# Designing a minibinder for L-2-amino-thiazoline-4-carboxylic acid hydrolase

The target is a bacterial L-2-amino-thiazoline-4-carboxylic acid hydrolase.

Target sequence: MGLEQKFKMLQMIYAGALTDFVLRMGKEGILEKVTLEKREEQMLNGKIRAAQFGIEKPEGVFLVLSDLFGCADWTVERNDEGIKAQATKCMLCAMAKKTGAQSPCNIFCLDPMEGMMRGLNPDIEFDVRETLWSGQKCTVNVTKKEPVNIRNLSNANLYY

Starting binder: MDIKKYIDYYDLFEIFAPLILKLKENGSSDDDKEKRIDEAIEIVEDSMKGDSDKAFKELKKKV

Predicted complex (target, then binder):
């Protein structure tokens, strides 16, 4: 087995382990509570985490995760308002659905990414428009926070 | 650092990320990278055995 194929096997086993933990937390009825508590840590640690990965630009939050963990095919485009990230495939989401687990998206993907993004610039909105869990793709808009247009739909974060 | 002591089932990201970053660093030989991949696979597989069941039970008590 070549080094690249062995690295891909590691990525698959890691995604499998995350899926197993979501399944176990769901069966024990604690996934939502753990997700909320973990989110607080992810928001506090996001700047340190981004630095750990060498992420200096917002695009890097999505692209570095795609490169390192290999679970989703994130692409990023930048415009005047900010960035739009999209993924059309996600190994973690597919594994979780196959096992009958609840959604892994908040605890292991979206919340860590939001934490790092806010660590780079706390004055952003991290808007999850769609996920592969309930829709056709993952779509995240990251824009500059406007003083009069701040919206927080916290229930949507837990659902994704 | 004893990575096994710090593995619990929702902190795998904290432990796994530095290992993956070292695998992507320039200057490492292919043999060094392969060894680190084997170590990482062992860590993940061990976390899914009885050790992860124990950590899961302890976490449930705190939650």
């Amino acid at each position: 087995m070549g080094l690249e194929q062995k690295f891909k096997m590691l990525q698959m086993i890691y995604a499998g382990a995350l899926t197993d933990f979501v399944l176990r937390m769901g069966k024990e009825g604690i996934l939502e509570k753990v997700t909320l508590e973990k989110r607080e840590e992810q928001m506090l640690n996001g700047k340190i985490r981004a630095a750990q990965f060498g992420i200096e630009k917002p695009e890097g939050v999505f692209l570095v995760l795609s490169d390192l963990f290999g679970c989703a095919d994130w692409t990023v485009e930048r415009n005047d308002e900010g960035i739009k990230a999209q993924a059309t495939k996600c190994m973690l989401c597919a594994m979780a659905k196959k096992t009958g687990a609840q959604s892994p998206c908040n605890i292991f993907c979206l919340d860590p990414m939001e934490g790092m993004m806010r660590g780079l610039n706390p004055d952003i909105e991290f808007d999850v428009r769609e996920t592969l869990w309930s829709g056709q793709k993952c779509t995240v808009n990251v824009t500059k926070k406007e003083p009069v247009n701040i919206r927080n739909l916290s229930n949507a974060n837990l659902y994704y | 650092m004893d990575i096994k002591k710090y593995i619990d089932y929702y902190d795998l990201f904290e432990i796994f990320a530095p290992l993956i970053l070292k695998l992507k660093e320039n200057g490492s030989s292919d043999d060094d990278k392969e060894k680190r991949i084997d170590e990482a696979i062992e860590i993940v597989e061990d976390s899914m055995k009885g050790d992860s069941d124990k950590a899961f039970k302890e976490l449930k008590k705190k939650v």

All structures and outcomes here are computed predictions, and none has been checked by experiment.

## 1. F16L

The starting binder has no reliable placement on the target, so F16, in its first helix, has no assignable contacts. F16L is predicted to boost binding greatly and becomes the current lead.

The binder now docks, although L16 only grazes target Y14. The smaller side chain may help by letting its neighbors settle against the target.

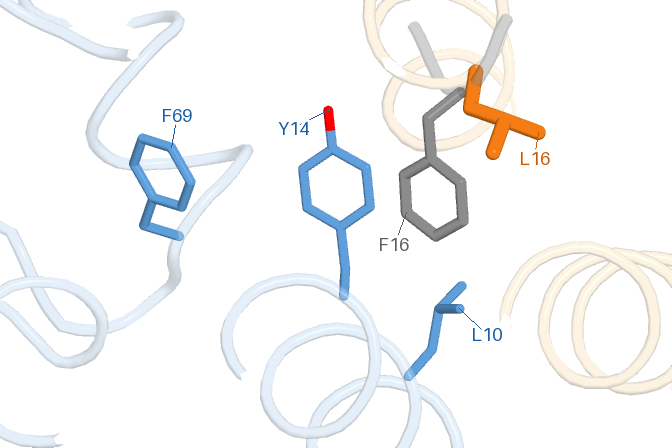
F16L beside target L10, Y14 and F69, with the old side chain gray, the new one orange and target residues blue. In every panel, a dashed line is a polar contact in that particular model; only those that persist from model to model count as bonds in the text.

## 2. I3A/F13Y/E34Q

Binder I3 touches target K33 and V34. F13 lies against target A17, L18, F21 and F108, and its backbone hydrogen-bonds to target Y14. E34, in helix 2, forms a salt bridge with target K6. The design is inferior by the score.

The binder shifts, taking Y13 to target F53, F69, P112 and the F108 backbone. A3 has no lasting partner, Q34 meets target L3 instead of K6, and binder Y10 loses its hydrogen bond to target Q42. No single mutation can be blamed.

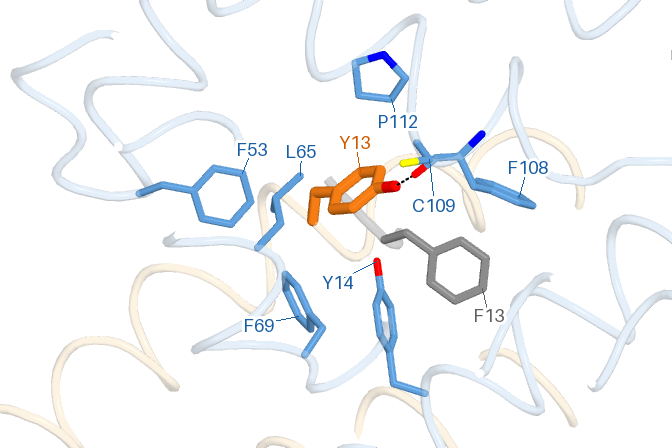
F13Y near target Y14, F53, F69 and F108, with the old binder superimposed on the new pose.

## 3. Y6L/I7V/K33L

Binder Y6 covers target F21, M25, E28 and I30, while I7 touches target K38 and binder K33 touches target L3. Together the mutations are predicted to be severely damaging.

No dependable binding mode remains. Leucine may cover the largely nonpolar patch less well than a tyrosine ring, but the other mutations could matter as much.

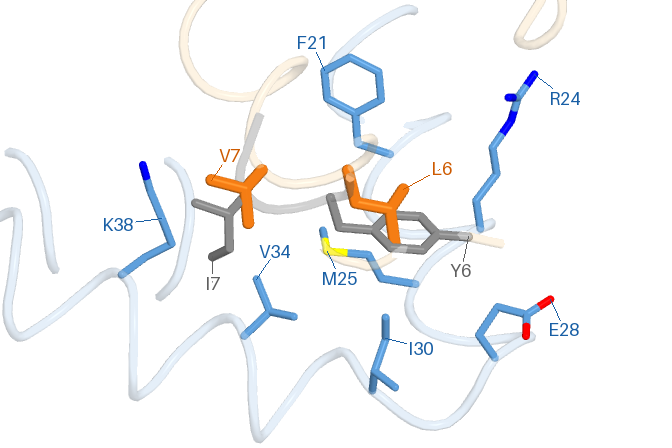
Y6L/I7V with target F21, M25, E28, I30 and K38.

## 4. I20M

In helix 1, I20 sits among target F7, L10, Y14 and L68. I20M is expected to reduce affinity.

M20 trades target Y14 for F69 and the binder moves, costing Y10 its hydrogen bonds to target Q42 and the I107 backbone. Methionine suits a nonpolar site, but in this background its extra reach may favor a placement that is poorer elsewhere.

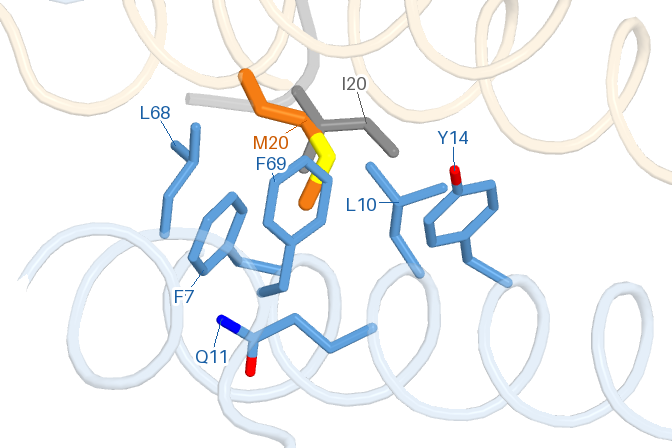
I20M among target F7, L10, Y14, L68 and F69.

## 5. I20F

Phenylalanine now replaces the same isoleucine, next to target F7, L10, Y14 and L68. The mutation is predicted to diminish binding sharply.

The model can no longer place the binder reliably. A rigid ring is probably too bulky for this site, even though it is hydrophobic.

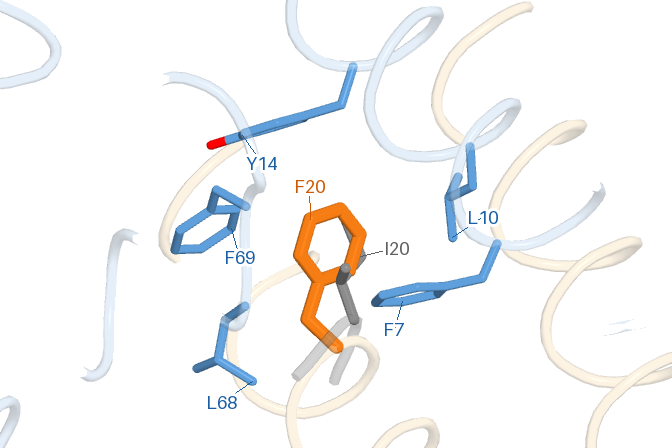
I20F with target F7, L10, Y14 and L68.

## 6. Y6F/Y9F/K24E

Binder Y6 and Y9 both touch target F21, with Y6 extending to M25, E28 and I30. Binder K24 rests against target F7. This design is far inferior by the score.

Its docking is unresolved. The tyrosines lose only their hydroxyls, whereas K24E reverses a charge. Repulsion from target D67, in that region, is a possible but untested cause.

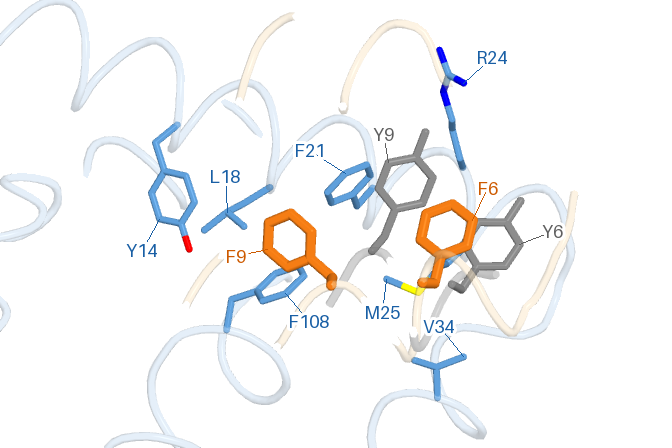
Y6F/Y9F near target L18, F21, R24 and M25.

## 7. Y6A/L16R/P18Q

Binder Y6 spans the target patch around F21 and M25, L16 skims target Y14, and P18 touches target F53. The combination is predicted to be harmful.

A6 hardly reaches the patch. R16 lies against target Y14 and Q18 hydrogen-bonds to target Q52, but binder E14 loses its bonds to target Q42 and R49. The new contacts apparently do not make up for these losses.

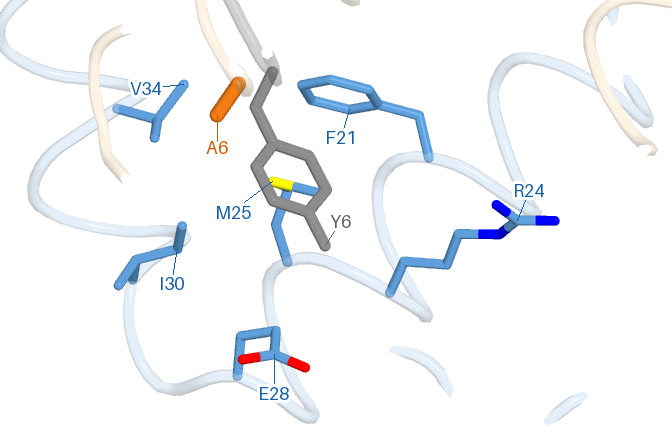
Y6A facing target F21, M25, I30 and V34.

## 8. I7L/I15E/L21Y

Binder I7 touches target K38, I15 has no consistent partner, and L21 meets target F53, V64, D67 and L68. The design is expected to enhance affinity and becomes the current lead.

L7 stays with K38, E15 remains off the interface, and Y21 keeps F53, V64 and D67. Tyrosine plausibly suits this mix of aromatic, aliphatic and charged neighbors, though the contacts do not explain the gain.

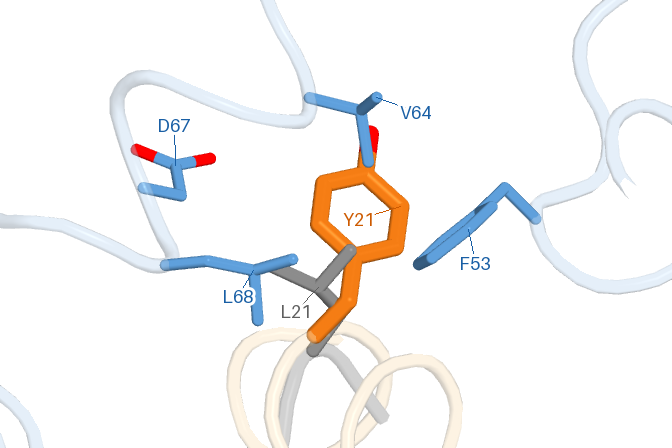
L21Y beside target F53, V64, D67 and L68.

## 9. I3Y/P18N/A40L

Binder I3 touches target K33 and V34, P18 touches target Q52 and F53, and A40, in helix 2, faces target L10. These mutations are predicted to be advantageous, and all are carried forward.

Y3 adds contact with target I30 and a hydrogen bond to target E37. N18 only brushes Q52 and F53, while L40 offers L10 a larger nonpolar surface. The tyrosine may contribute, as may removing a proline from within a helix, but neither is isolated.

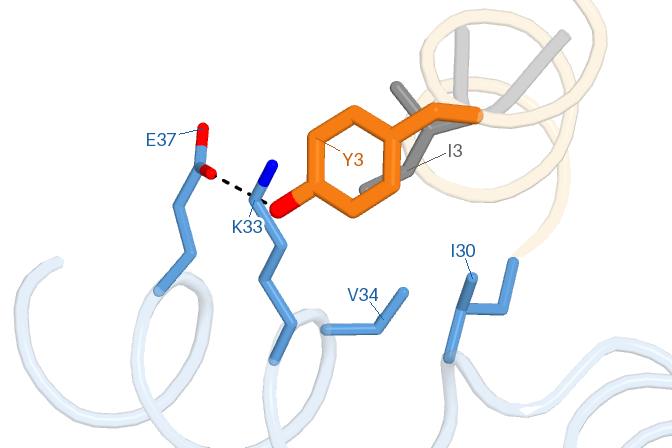
I3Y with target I30, K33, V34 and E37.

## 10. K33I

In helix 2, binder K33 lies against target L3. K33I is predicted to be highly damaging, so the current lead stays.

The complex loses its defined arrangement, as it did in the design containing K33L. Lysine may work because its flexible stem can touch leucine while its charge stays in water, although this contact hardly explains so large an effect.

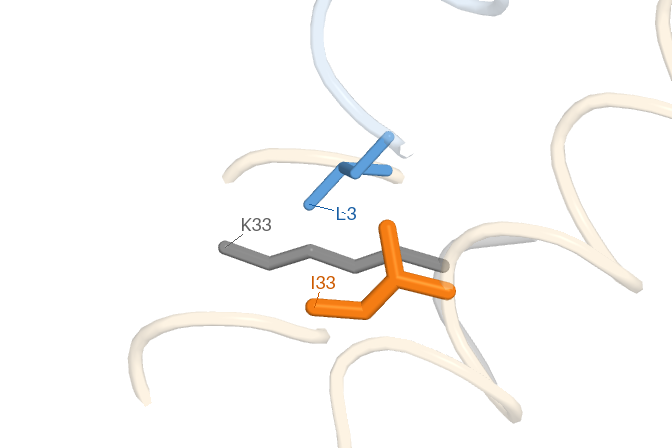
K33I next to target L3.

## 11. Y3F/E14R/I20V

Binder Y3 hydrogen-bonds to target E37 and touches I30, K33 and V34. E14 hydrogen-bonds to target Q42 and lies against R49, while I20 meets target F7, L10 and Y14. Affinity is expected to fall steeply.

No trustworthy pose emerges. Each mutation is suspect: F3 lacks the bonding hydroxyl, R14 would put a positive charge near target R49, and V20 fills less space.

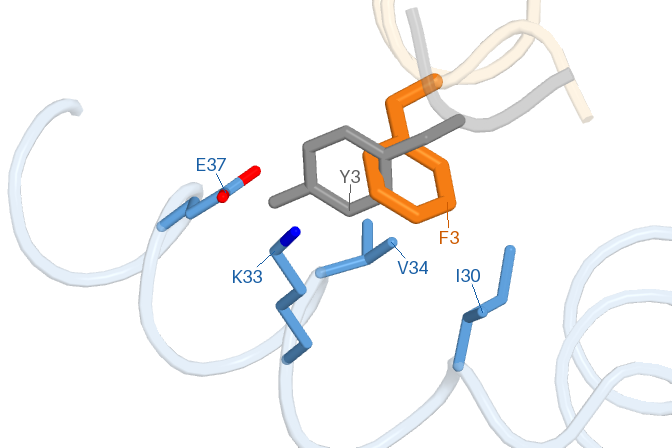
Y3F near target I30, K33, V34 and E37.

## 12. Y10A/D11E/E14V

Binder Y10 contacts target F21, K38, I107 and F108, and hydrogen-bonds to Q42 and the I107 backbone. D11 pairs with target K38 near the like-charged E41, and E14 meets target Q42 and R49. By the score, the design is much inferior.

A10 retains only K38, and V14 cannot bond to Q42. E11 gains a salt bridge to R49, which seems poor compensation for a lost ring and its accompanying polar network.

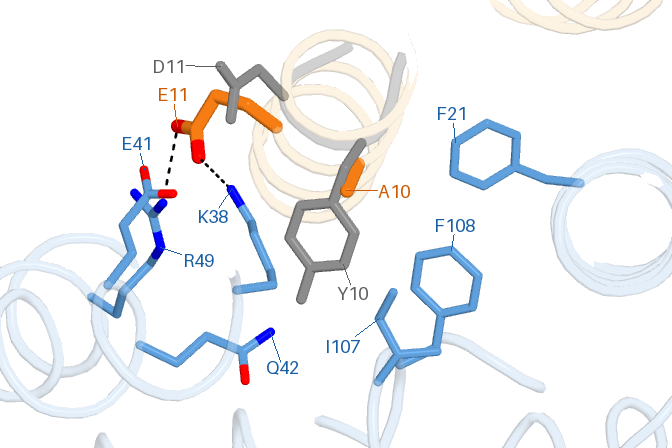
Y10A/D11E with target F21, K38, Q42, R49, I107 and F108.

## 13. Y6Q/Y21T/G50A

Binder Y6 covers target F21, R24, M25, E28 and I30. Y21 touches target F53 and L68 and hydrogen-bonds to the F53 backbone, while G50, in a loop, grazes target R24. The mutations are predicted to diminish binding drastically.

The binder has no settled position. Replacing both rings with smaller polar groups probably removes too much nonpolar contact, and alanine may also restrict the loop.

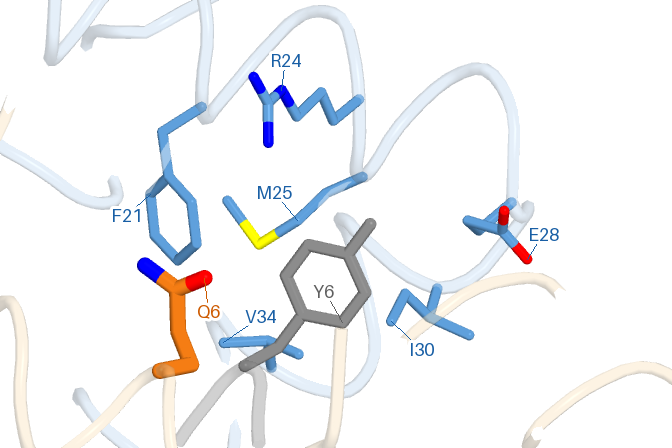
Y6Q near target F21, R24, M25 and I30, with the variant superimposed on the earlier pose.

## 14. Y9L/I20M/E34L

Binder Y9 touches target F21, I20 touches target F7, L10 and Y14, and E34 lies against target K6. The design is superior by the score and becomes the current lead.

L9 keeps F21, and L34 reaches both target L3 and K6. M20 adds target Q11 while holding Y14, which it lost in design 4. Binder K24 also gains target L68, and the backbone of binder S47 bonds to target R24. Methionine's value may depend on its surroundings, or the leucines may outweigh its cost.

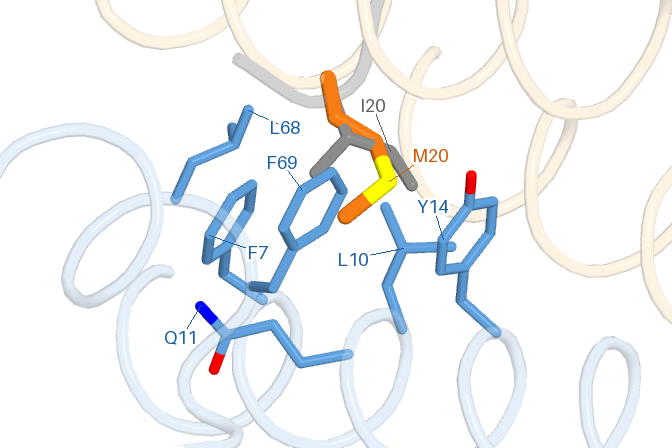
I20M with target F7, L10, Q11 and Y14.

## 15. Y10W/I37M/I41V

Binder Y10 joins ring contacts to hydrogen bonds with target Q42 and the I107 backbone. In helix 2, I37 touches target K6, F7 and L10, and I41 touches target M9, L10 and I13. The set is predicted to be very harmful.

W10 keeps the ring contacts but makes neither hydrogen bond, suggesting that aromatic bulk alone is insufficient. However, M37 and V41 both lose target L10, and V41 also loses M9, so helix 2 may share the blame.

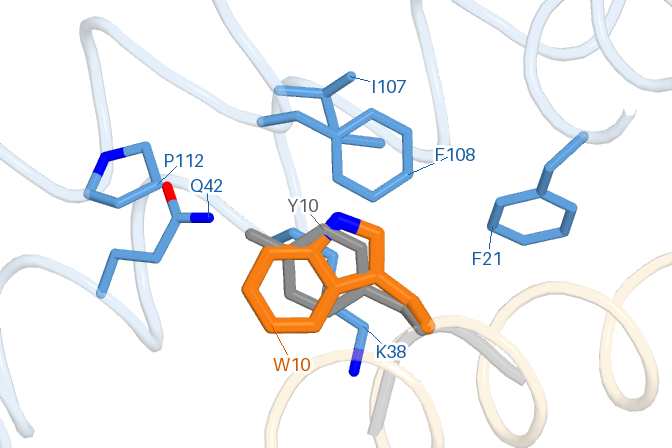
Y10W among target F21, K38, Q42, I107 and F108.

## 16. Y3H/L16F/S47N

Binder Y3 touches target K33, V34 and E37 and hydrogen-bonds to E37. L16 skims target Y14, and the S47 backbone bonds to target R24. These mutations are expected to lower affinity.

H3 keeps its hydrogen bond but loses V34, and N47 only brushes R24. F16 contacts target L10 and Y14, while binder V44 loses Y14. As in design 1, phenylalanine may crowd its neighbors, though it is not tested alone here.

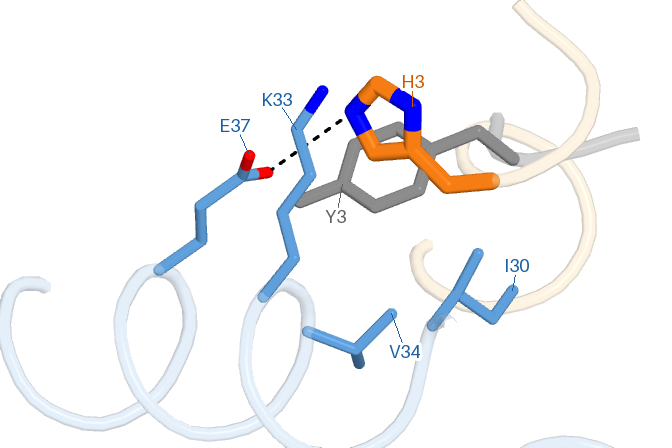
Y3H with target K33, V34 and E37.

## 17. F13Y/Y21F/M48K

Binder F13 lies against target Y14, A17, L18 and F21. Y21 touches target Q52, F53 and L68 and bonds to the F53 backbone, while M48 meets target A17 and D20. The combination is predicted to be tolerated, with essentially no change, and is not carried forward.

Y13 reproduces the contacts of F13, so tyrosine need not cause the shift seen in design 2. F21 keeps the ring contacts without the hydrogen bond, and K48 touches only A17, making no salt bridge to D20. The rings seem to matter more than their hydroxyls, unless opposing effects cancel.

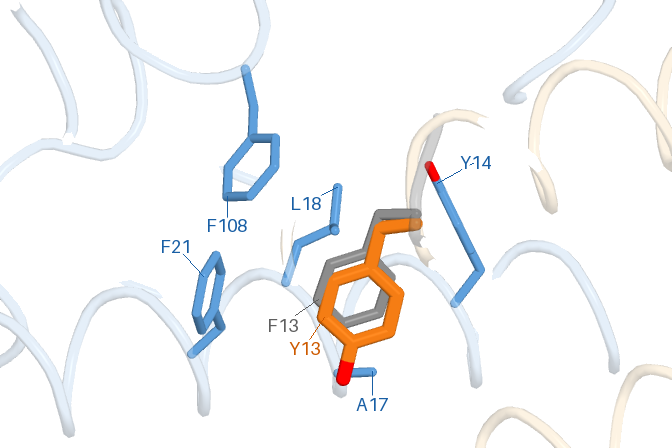
F13Y beside target Y14, A17, L18 and F21.

## What the predictions favor

The best binder is design 14, which is far superior to the start by the score and has a well-defined predicted interface. It carries I3Y/I7L/Y9L/I15E/F16L/P18N/I20M/L21Y/E34L/A40L.

Final binder: MDYKKYLDLYDLFEELANLMYKLKENGSSDDDKLKRIDELIEIVEDSMKGDSDKAFKELKKKV

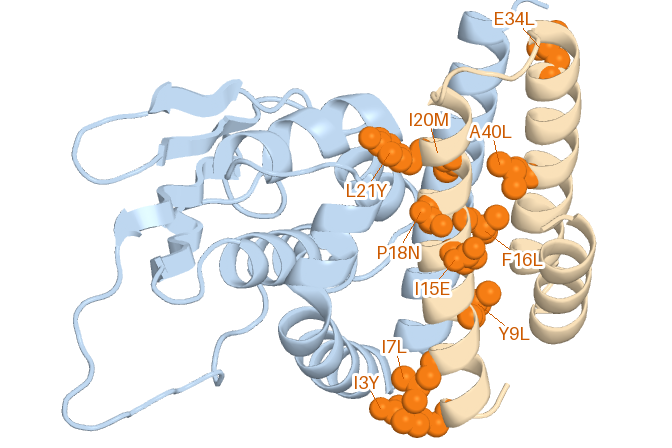
The final complex, with the target pale blue, the binder pale orange and side chains that differ from the start as orange spheres.

The predictions favor a row of aromatic residues along binder helix 1. Tyrosine suits position 3, bonding to target E37, position 6, covering the patch around target F21 and M25, and position 10, bonding to target Q42 and the I107 backbone. Every design that replaces one of these tyrosines scores lower, although always with other mutations present. Positions 13 and 21 appear to accept either phenylalanine or tyrosine.

Around target F7, L10 and Y14, aliphatic side chains are preferred: leucine at binder position 16, and isoleucine or, in some backgrounds, methionine at 20. In helix 2, binder L34, I37, L40, I41 and V44 line the target helix from L3 to Y14. Binder D11, K24 and D38 add salt bridges to target K38, D67 and K6, respectively.

The clearest things to avoid, each tested alone, are phenylalanine at binder position 16 or 20 and isoleucine in place of binder K33. Combined mutations also argue, less firmly, against reversing the charge of binder E14 or K24.